The target is a cupin domain-containing protein from Bacillaceae.

Target sequence: MENIFNLQELMNKFKGSEHSYNEFFNTSSMSVGIYELKAGEIDTQQPHTEDELYFIISGESQMFVGENHFTVKDGSFVFVEKNVKHQFYDIKKDLTVIVIFSPAEYTLAK

Starting antibody Fv, with heavy (HC) and light (LC) chains each numbered sequentially: VH: QVQLVESGGGLVKPGGSLRLSCVSSGFTDSPYLMSWVRQAPGGGLEWVANIILPDDDTYYVDSVKGRFTSSRDNTKNSLFLQLNSLRAEDTGIYYCTRLNRSDYNWGQGTLVTVSS VL: DVVLTQSPLSLPVILGQPASISCRSSQSLLYKFGQNLLNWFQQRPGQSPRRLIYKASNRASGVPERFSGSGSGTDFTLEISRVEAEDVGIYYCMQSLDDTLTFGQGTKVEIK

Modelled complex:
């Protein structure tokens, strides 16, 4: 298992992928990936069965988590409790986001 | 205009070898994924091999593992497929494909015939 | 291994009428963040395939609006709202969920 990751190297590795989300780290206790959305793009994500922590590396957007709506930008952290509806919307600048799941994404899905 | 051109197909006896080439032109960016897909006469499409950039990780359908090797030369915009230990069931048109974001391009194909 | 099963395998159609092709996957093609990794290709007689639909419902560039894709998870559909003569050919679904690719068997579309 790799212990050190470099953001720019990961982004270069995933450049040109048609996937908006690319996972780079997965253990039984957590998974981590890079989520990228272009300005004006529709976020199609659905609630996850695991708790999530989002970190906005760069970008600017509105976001809702449950009934709470707020602006996110470079340096924002957003916690999303498992099974809660959430989406980015009105994306003004291309988003690059680190997403951490605990436990690993879909571990609790049946 | 963008273009993928395969070459290297031909008639070969069972157990023989061929080397297929695919040359890319007109593209302004690097691909994310290049693939080989084959089609037997009168048959459907079968994926053969992937090469995923930039690390050039390769993946193969089970029926060709250990016999086929894909590689590329970025300086010549070329993808290769080395076909070893050929069998009659390897007969078909071999297509080169290129994926980058939402763009998925196919070449015209090159015919490989494996017959005694 | 992911297996894609197309239905029907032969589809006679009437010009100007709708047509529909089904693709069923042995495993869910739902990828992270709600993306279904199912593609539709068209191969006209004597031509190389071209992509019509990616991620289940997105039309590729230059593909006429009469083509649409739908579905999620294991069940997917390609629809042609009004069949035209140039739509004759073989249609394939393909999954791109992991580092390998799998095609369905193909559906041959012919004018009645």
């Amino acid at each position: 298992m790799e212990n050190i990751f470099n953001l720019q190297e990961l982004m270069n590795k995933f450049k040109g992928s048609e996937h908006s989300y690319n996972e780079f780290f997965n253990t039984s206790s957590m998974s981590v990936g890079i989520y990228e959305l272009k300005a004006g793009e529709i976020d199609t994500q659905q609630p996850h069965t695991e708790d999530e922590l989002y970190f906005i590396i760069s970008g600017e957007s509105q976001m809702f988590v449950g009934e709470n709506h707020f602006t996110v930008k470079d340096g924002s952290f957003v916690f999303v409790e498992k099974n809660v509806k959430h989406q980015f919307y009105d994306i003004k600048k291309d988003l690059t986001v680190i997403v951490i799941f605990s436990p690993a994404e879909y571990t609790l899905a049946k | 205009q963008v273009q993928l051109v395969e070459s290297g197909g031909g008639l070969v006896k069972p157990g023989g070898s061929l080397r297929l080439s695919c040359v890319s032109s007109g593209f302004t960016d690097s691909p994310y994924l290049m693939s080989w897909v084959r089609q037997a006469p009168g048959g459907g499409l079968e994926w053969v091999a992937n090469i995923i950039l930039p690390d050039d990780d390769t993946y193969y359908v089970d029926s060709v593992k250990g016999r086929f090797t894909s590689s590329r030369d970025n300086t010549k915009n070329s993808l290769f497929l080395q076909l070893n230990s050929l069998r009659a069931e390897d007969t078909g048109i071999y297509y080169c494909t290129r994926l980058n974001r939402s763009d998925y391009n196919w070449g015209q194909g090159t015919l490989v015939t494996v017959s005694s | 291994d992911v297996v894609l099963t197309q239905s029907p395998l032969s589809l006679p159609v009437i010009l100007g009428q709708p047509a529909s092709i089904s693709c069923r996957s042995s495993q869910s093609l739902l990828y992270k963040f709600g993306q279904n990794l199912l593609n539709w290709f068209q191969q006209r007689p004597g031509q190389s395939p071209r992509r019509l639909i990616y991620k289940a419902s997105n039309r590729a560039s230059g593909v006429p609006e009469r083509f649409s894709g739908s579905g999620s998870g294991t069940d997917f559909t390609l629809e042609i709202s009004r069949v035209e003569a140039e739509d004759v050919g073989i249609y394939y679904c393909m999954q791109s969920l992991d580092d390998t690719l799998t095609f369905g068997q193909g559906t041959k579309v012919e004018i009645k």

All structures and binding outcomes here are computed predictions, not measurements.

## Mutant 1

Problem: What happens on swapping HC Pro54 to Ala, LC Phe33 to Thr and LC Lys55 to Gln? Pro54 rests against target Lys13, and Lys55 hydrogen-bonds to the target Glu18 backbone. Phe33, in CDR-L1, sits in a pocket of target Tyr21, Tyr35, Gln45, His48, Val99 and Phe101.

Solution: The mutant is expected to be a much weaker binder, and no reliable pose emerges. Threonine may be too small for this aromatic pocket, though any swap could be responsible. The starting design remains the parent sequence.

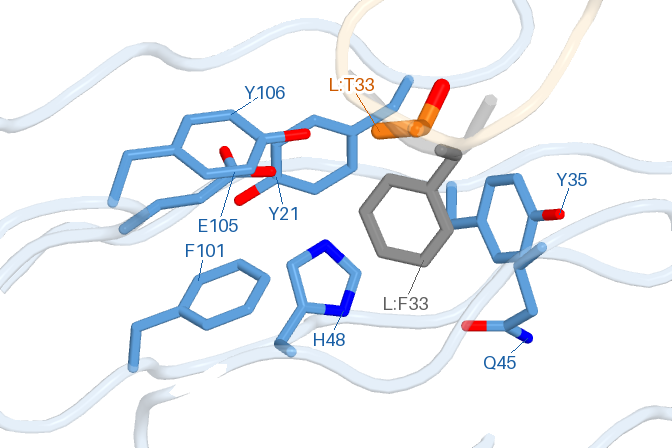
LC Phe33 to Thr near target Tyr21, Tyr35 and Phe101, with the old side chain gray, the new one orange and target residues blue. The close-ups each come from a single predicted structure, whose polar contacts are dashed; some don't hold up in repeat predictions, and the text doesn't count them.

## Mutant 2

Problem: LC Leu101, in CDR-L3, has no lasting target contact. What does swapping Leu101 to Lys do?

Solution: A stronger binder is expected. Lys101 forms a salt bridge with target Glu18, and HC Tyr32 gains contact with target Lys15. The long, positive side chain probably helps by reaching an acid that leucine cannot use. This becomes the parent sequence.

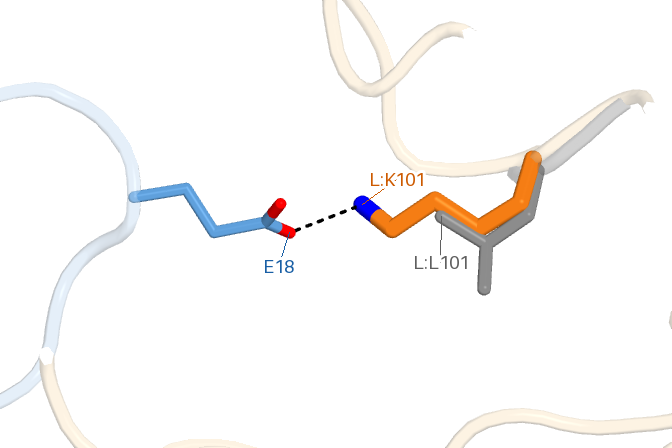
LC Leu101 to Lys beside target Glu18, with the old binder overlaid on the new pose.

## Mutant 3

Problem: HC Tyr32 lies against target Lys15, Gly16 and Ser17, while LC Phe33 fills its pocket. How do Tyr32 to Ala and Phe33 to Leu fare?

Solution: This mutant is expected to bind far more weakly, has no dependable pose and is dropped. Removing aromatic rings from separate patches may cost too much packing.

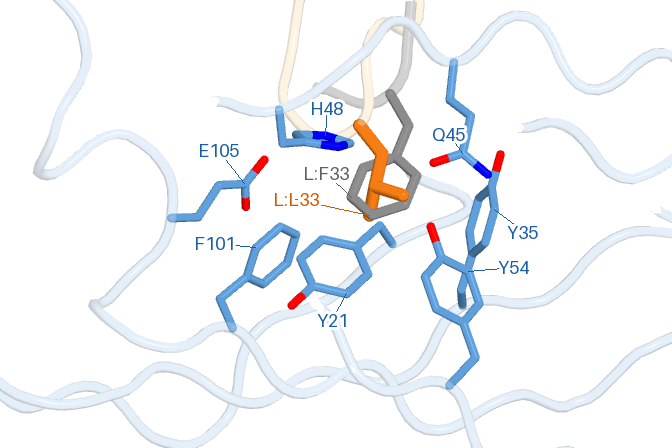
LC Phe33 to Leu among target Tyr21, Tyr35, His48 and Phe101.

## Mutant 4

Problem: Beside the pocket residue LC Phe33, LC Gln35 hydrogen-bonds to target Ser20, and LC Leu37 touches target His19. What follows from Phe33 to Gly, Gln35 to Lys and Leu37 to Phe?

Solution: A much weaker binder is expected, with no trustworthy pose. Glycine has no side chain to fill the pocket, a plausible cause that cannot be separated from the other swaps. The parent sequence stays.

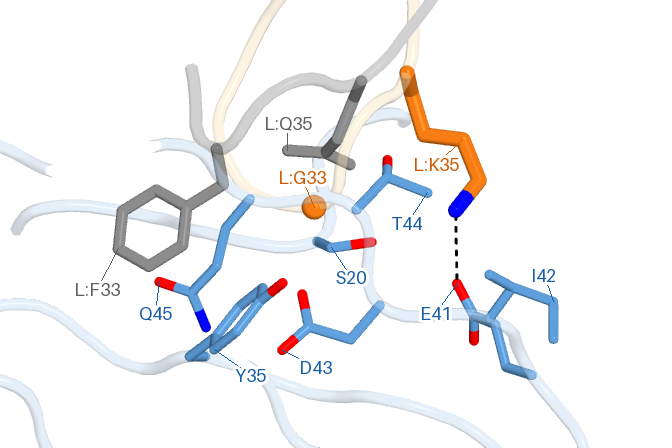
LC Phe33 to Gly and Gln35 to Lys near target Ser20, Tyr35 and Gln45.

## Mutant 5

Problem: LC Tyr31 leans on target His19, LC Leu97 grazes it, and LC Phe33 occupies the pocket. What about Tyr31 to His, Phe33 to Leu and Leu97 to Lys?

Solution: The trio is expected to give a far weaker binder and is discarded. His31 only brushes the target, and Lys97 finds no partner. Leu33 stays in the pocket but loses target Val99 and its backbone bonds to target Thr44 and Gln45, suggesting a poorly seated loop.

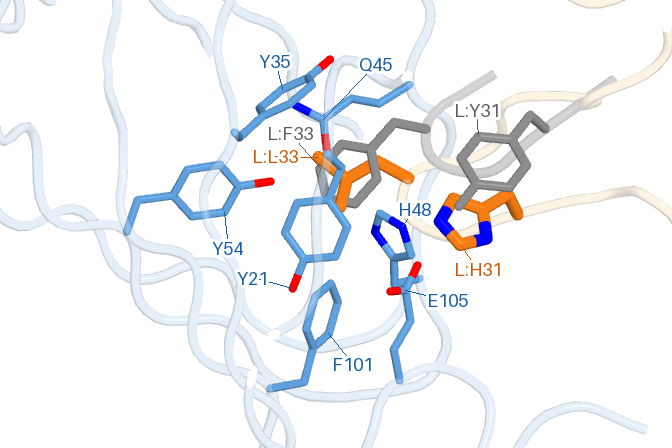
LC Phe33 to Leu and Tyr31 to His near target Tyr21, His48 and Glu105.

## Mutant 6

Problem: HC Ile52, in CDR-H2, makes no consistent target contact. Does Ile52 to Arg matter?

Solution: Binding is expected to be about unchanged, so the parent sequence stays. Arg52 finds no partner either, which probably explains the result, although HC Tyr32 loses target Lys15.

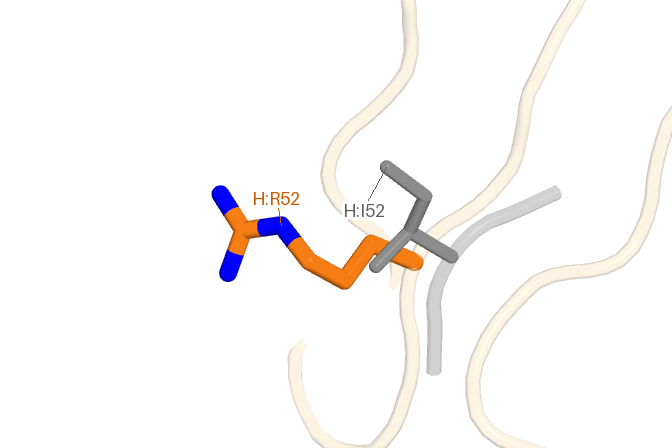
HC Ile52 to Arg, with no target residue near enough to show.

## Mutant 7

Problem: HC Asn100, in CDR-H3, skims target Lys15 and Gly16. LC Gln35 bonds to target Ser20, and LC Leu37 touches target His19. What comes of Asn100 to Tyr, Gln35 to Glu and Leu37 to Met?

Solution: The mutant is expected to be a stronger binder and becomes the parent sequence. Tyr100 packs against Lys15 and Gly16, Glu35 preserves the Ser20 hydrogen bonds, and Met37 reaches target Glu18 as well as His19. A broad ring and a flexible chain may cover this stretch better, though no swap is isolated.

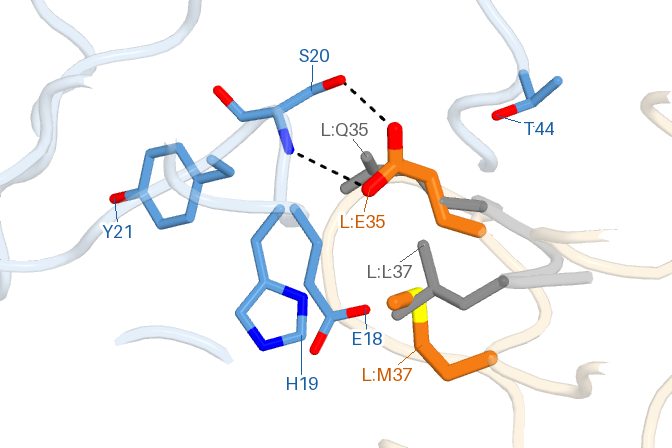
LC Gln35 to Glu and Leu37 to Met beside target Glu18, His19 and Ser20.

## Mutant 8

Problem: LC Glu35 hydrogen-bonds to target Ser20, including its backbone. What is the effect of Glu35 to Tyr?

Solution: Expect a weaker binder, so Glu35 stays. The new ring touches target Ser20 and Tyr35, but the hydrogen bonds vanish, as do LC Phe33's backbone bonds. This position seems to need a slimmer polar group, as glutamine and glutamate provide.

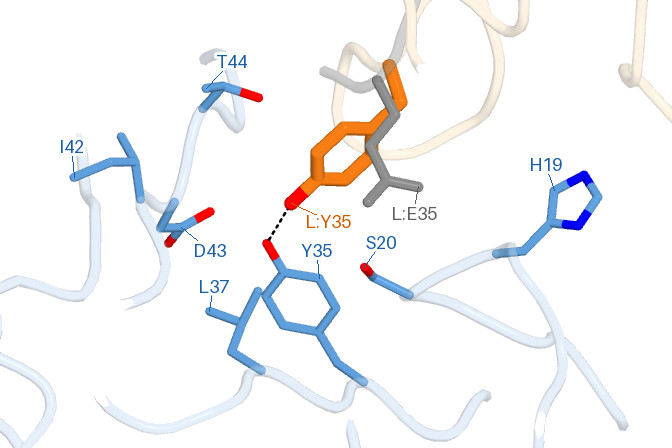
LC Glu35 to Tyr near target Ser20, Tyr35 and Thr44.

## Mutant 9

Problem: HC Asp29 grazes target Lys15. HC Arg101 shares a backbone hydrogen bond with target Gly16 and lies near the likewise positive target Lys38. LC Gly34 makes a backbone bond to target Thr44. How do Asp29 to Asn, Arg101 to Lys and Gly34 to Arg perform?

Solution: They are expected to make a weaker binder and are dropped. Asn29 has no steady contact, and HC Lys101 retains both the Gly16 bond and the charge conflict. Arg34 and LC Phe33 lose their Thr44 bonds, hinting that arginine is too bulky here.

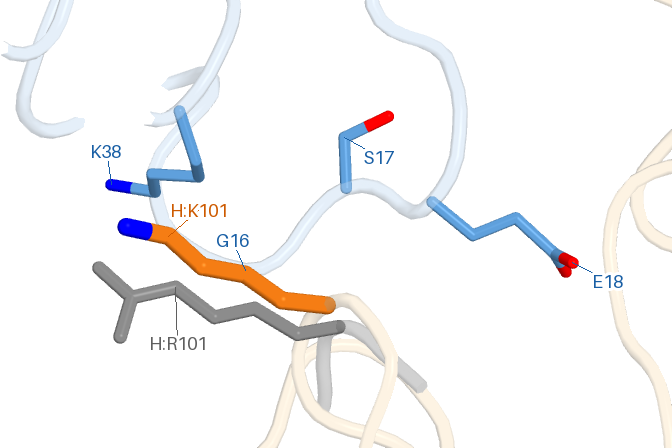
HC Arg101 to Lys near target Gly16 and Lys38.

## Mutant 10

Problem: HC Pro31 has no regular target contact, whereas LC Phe33 is in the pocket. What results from Pro31 to Asn and Phe33 to Leu?

Solution: This pair is expected to be a weaker binder, leaving the parent sequence unchanged. Asn31 reaches target Asn12, but HC Tyr32 loses its packing. Leu33 gives up target His48, Val99 and the backbone bonds, so looser pocket filling may contribute.

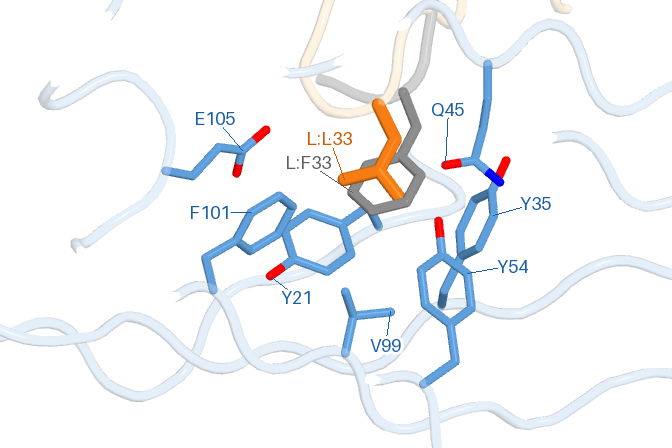
LC Phe33 to Leu among target Tyr21, Tyr35, Val99 and Phe101.

## Mutant 11

Problem: HC Tyr100 covers target Lys15 and Gly16, and LC Phe33 holds the pocket. What if the swaps are Tyr100 to Asp and Phe33 to Gly?

Solution: The expected result is a far weaker binder, which is set aside. Asp100 merely brushes Gly16, and Gly33 makes only a backbone bond to target Tyr106. Lost packing at both sites is the likely reason.

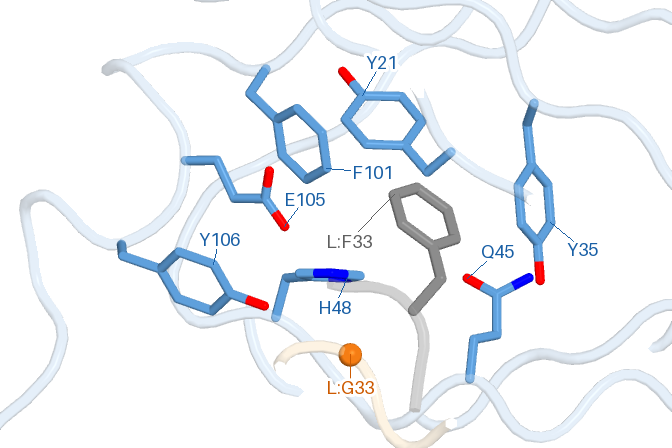
LC Phe33 to Gly near target Tyr21, Phe101 and Tyr106.

## Mutant 12

Problem: With the same rings on the same patches, how do HC Tyr100 to Asn and LC Phe33 to Lys compare?

Solution: This mutant is expected to be a weaker binder and is not kept. Lys33 preserves most pocket contacts, hydrogen-bonds to target Gln45 and Tyr54, and forms a salt bridge with target Glu52. Asn100, however, hardly reaches target Gly16. Either that lost packing or the cost of burying a charge could explain the decline.

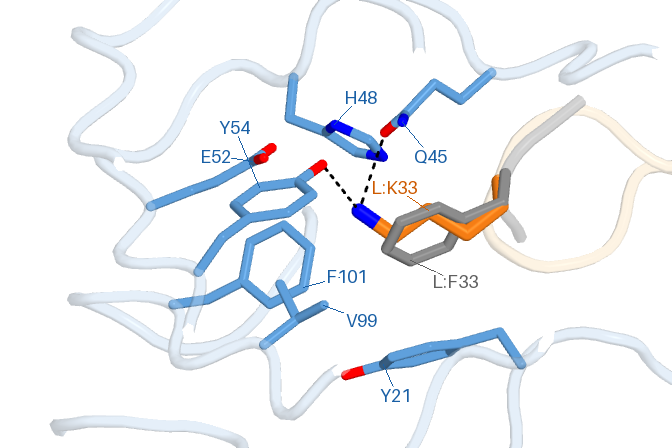
LC Phe33 to Lys near target Gln45, Glu52 and Tyr54.

## Mutant 13

Problem: HC Pro31 and HC Ile52 lack steady contacts, while HC Arg101 touches target Gly16 near target Lys38. What do Pro31 to Asn, Ile52 to Arg and Arg101 to Asn do together?

Solution: A stronger binder is expected, and it becomes the parent sequence. Asn31 meets target Asn12 and Lys13, Arg52 bonds to the Gly16 backbone, and Asn101 makes backbone bonds with target Lys15 and Lys38. HC Tyr32 loses its packing, while HC Tyr104 gains target Glu18. Relief of charge repulsion is plausible, but Arg52, neutral alone, now has a partner, so the gain may depend on the combination.

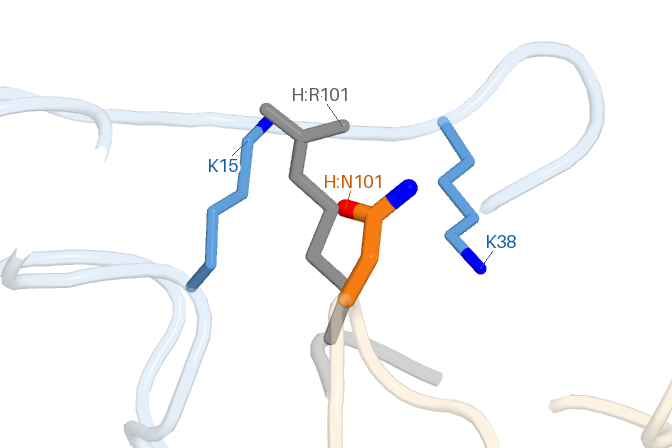
HC Arg101 to Asn near target Lys15 and Lys38, with the old binder overlaid on the new pose.

## Mutant 14

Problem: HC Leu99 contacts target Glu18, and LC Ser57, in CDR-L2, grazes target Ile42. What happens with Leu99 to Tyr and Ser57 to Tyr?

Solution: The mutant is expected to be a stronger binder and takes over as the parent sequence. Tyr99 spans target Gly16, Ser17 and Glu18 and hydrogen-bonds to the Ser17 backbone, while Tyr57 rests on target Thr44. Tyrosine's broad ring and polar hydroxyl probably suit these loops, though either swap could carry the gain.

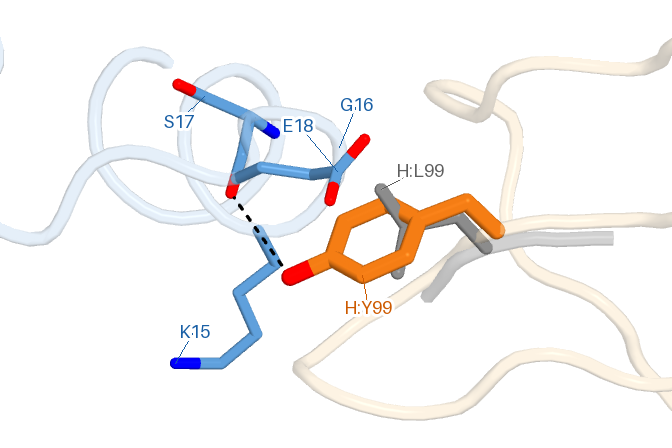
HC Leu99 to Tyr along target Gly16, Ser17 and Glu18.

## Mutant 15

Problem: LC Phe33 fills the pocket, LC Gly34 bonds to target Thr44, and LC Ser96 hydrogen-bonds to target Glu18. How do Phe33 to Leu, Gly34 to Ser and Ser96 to Tyr fare?

Solution: An about equally strong binder is expected, so the parent sequence stands. Leu33 loses target His48 and its backbone bonds. Ser34 keeps the Thr44 bond and adds one to target Gln46, while Tyr96 lies against Glu18 and bonds to target His19. These gains may offset a looser pocket fit.

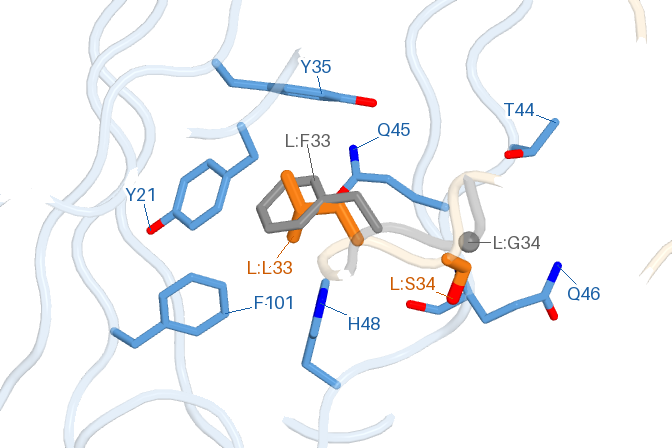
LC Phe33 to Leu and Gly34 to Ser near target Thr44, Gln45 and Gln46.

## What the target wants

The best design is mutant 14, expected to be a far stronger binder than the start: VH: QVQLVESGGGLVKPGGSLRLSCVSSGFTDSNYLMSWVRQAPGGGLEWVANIRLPDDDTYYVDSVKGRFTSSRDNTKNSLFLQLNSLRAEDTGIYYCTRYYNSDYNWGQGTLVTVSS VL: DVVLTQSPLSLPVILGQPASISCRSSQSLLYKFGENMLNWFQQRPGQSPRRLIYKAYNRASGVPERFSGSGSGTDFTLEISRVEAEDVGIYYCMQSLDDTKTFGQGTKVEIK

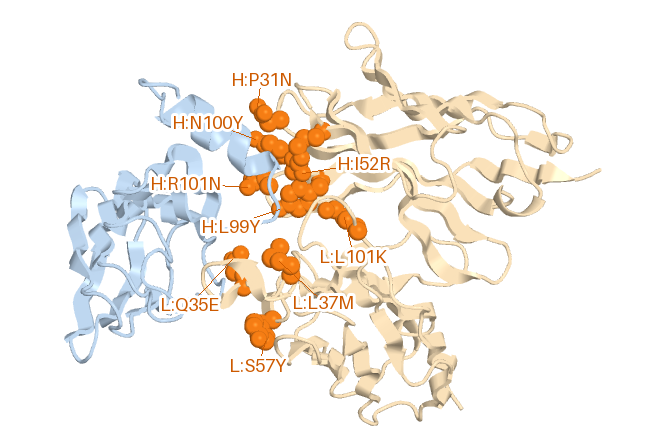
The final complex, with the target pale blue, the binder pale orange and side chains that differ from the start as orange spheres.

The predictions favor phenylalanine at LC 33, in the pocket lined by target Tyr21, Tyr35, Gln45, His48 and Phe101. No mutant replacing it comes out ahead, though it is never swapped alone. Next to it, they favor a small residue at LC 34 and glutamate or glutamine at LC 35 for bonding to target Ser20.

Along target Lys15 to His19, they favor tyrosines at HC 99 and 100, methionine at LC 37 and, most clearly, lysine at LC 101 opposite Glu18. Neutral HC Asn101 beside target Lys38, HC Asn31, HC Arg52 and LC Tyr57 also belong to favored combinations.

They argue against emptying the pocket, placing bulky side chains at LC 34 or 35, shrinking HC Tyr100 and, more tentatively, keeping a positive charge next to target Lys38.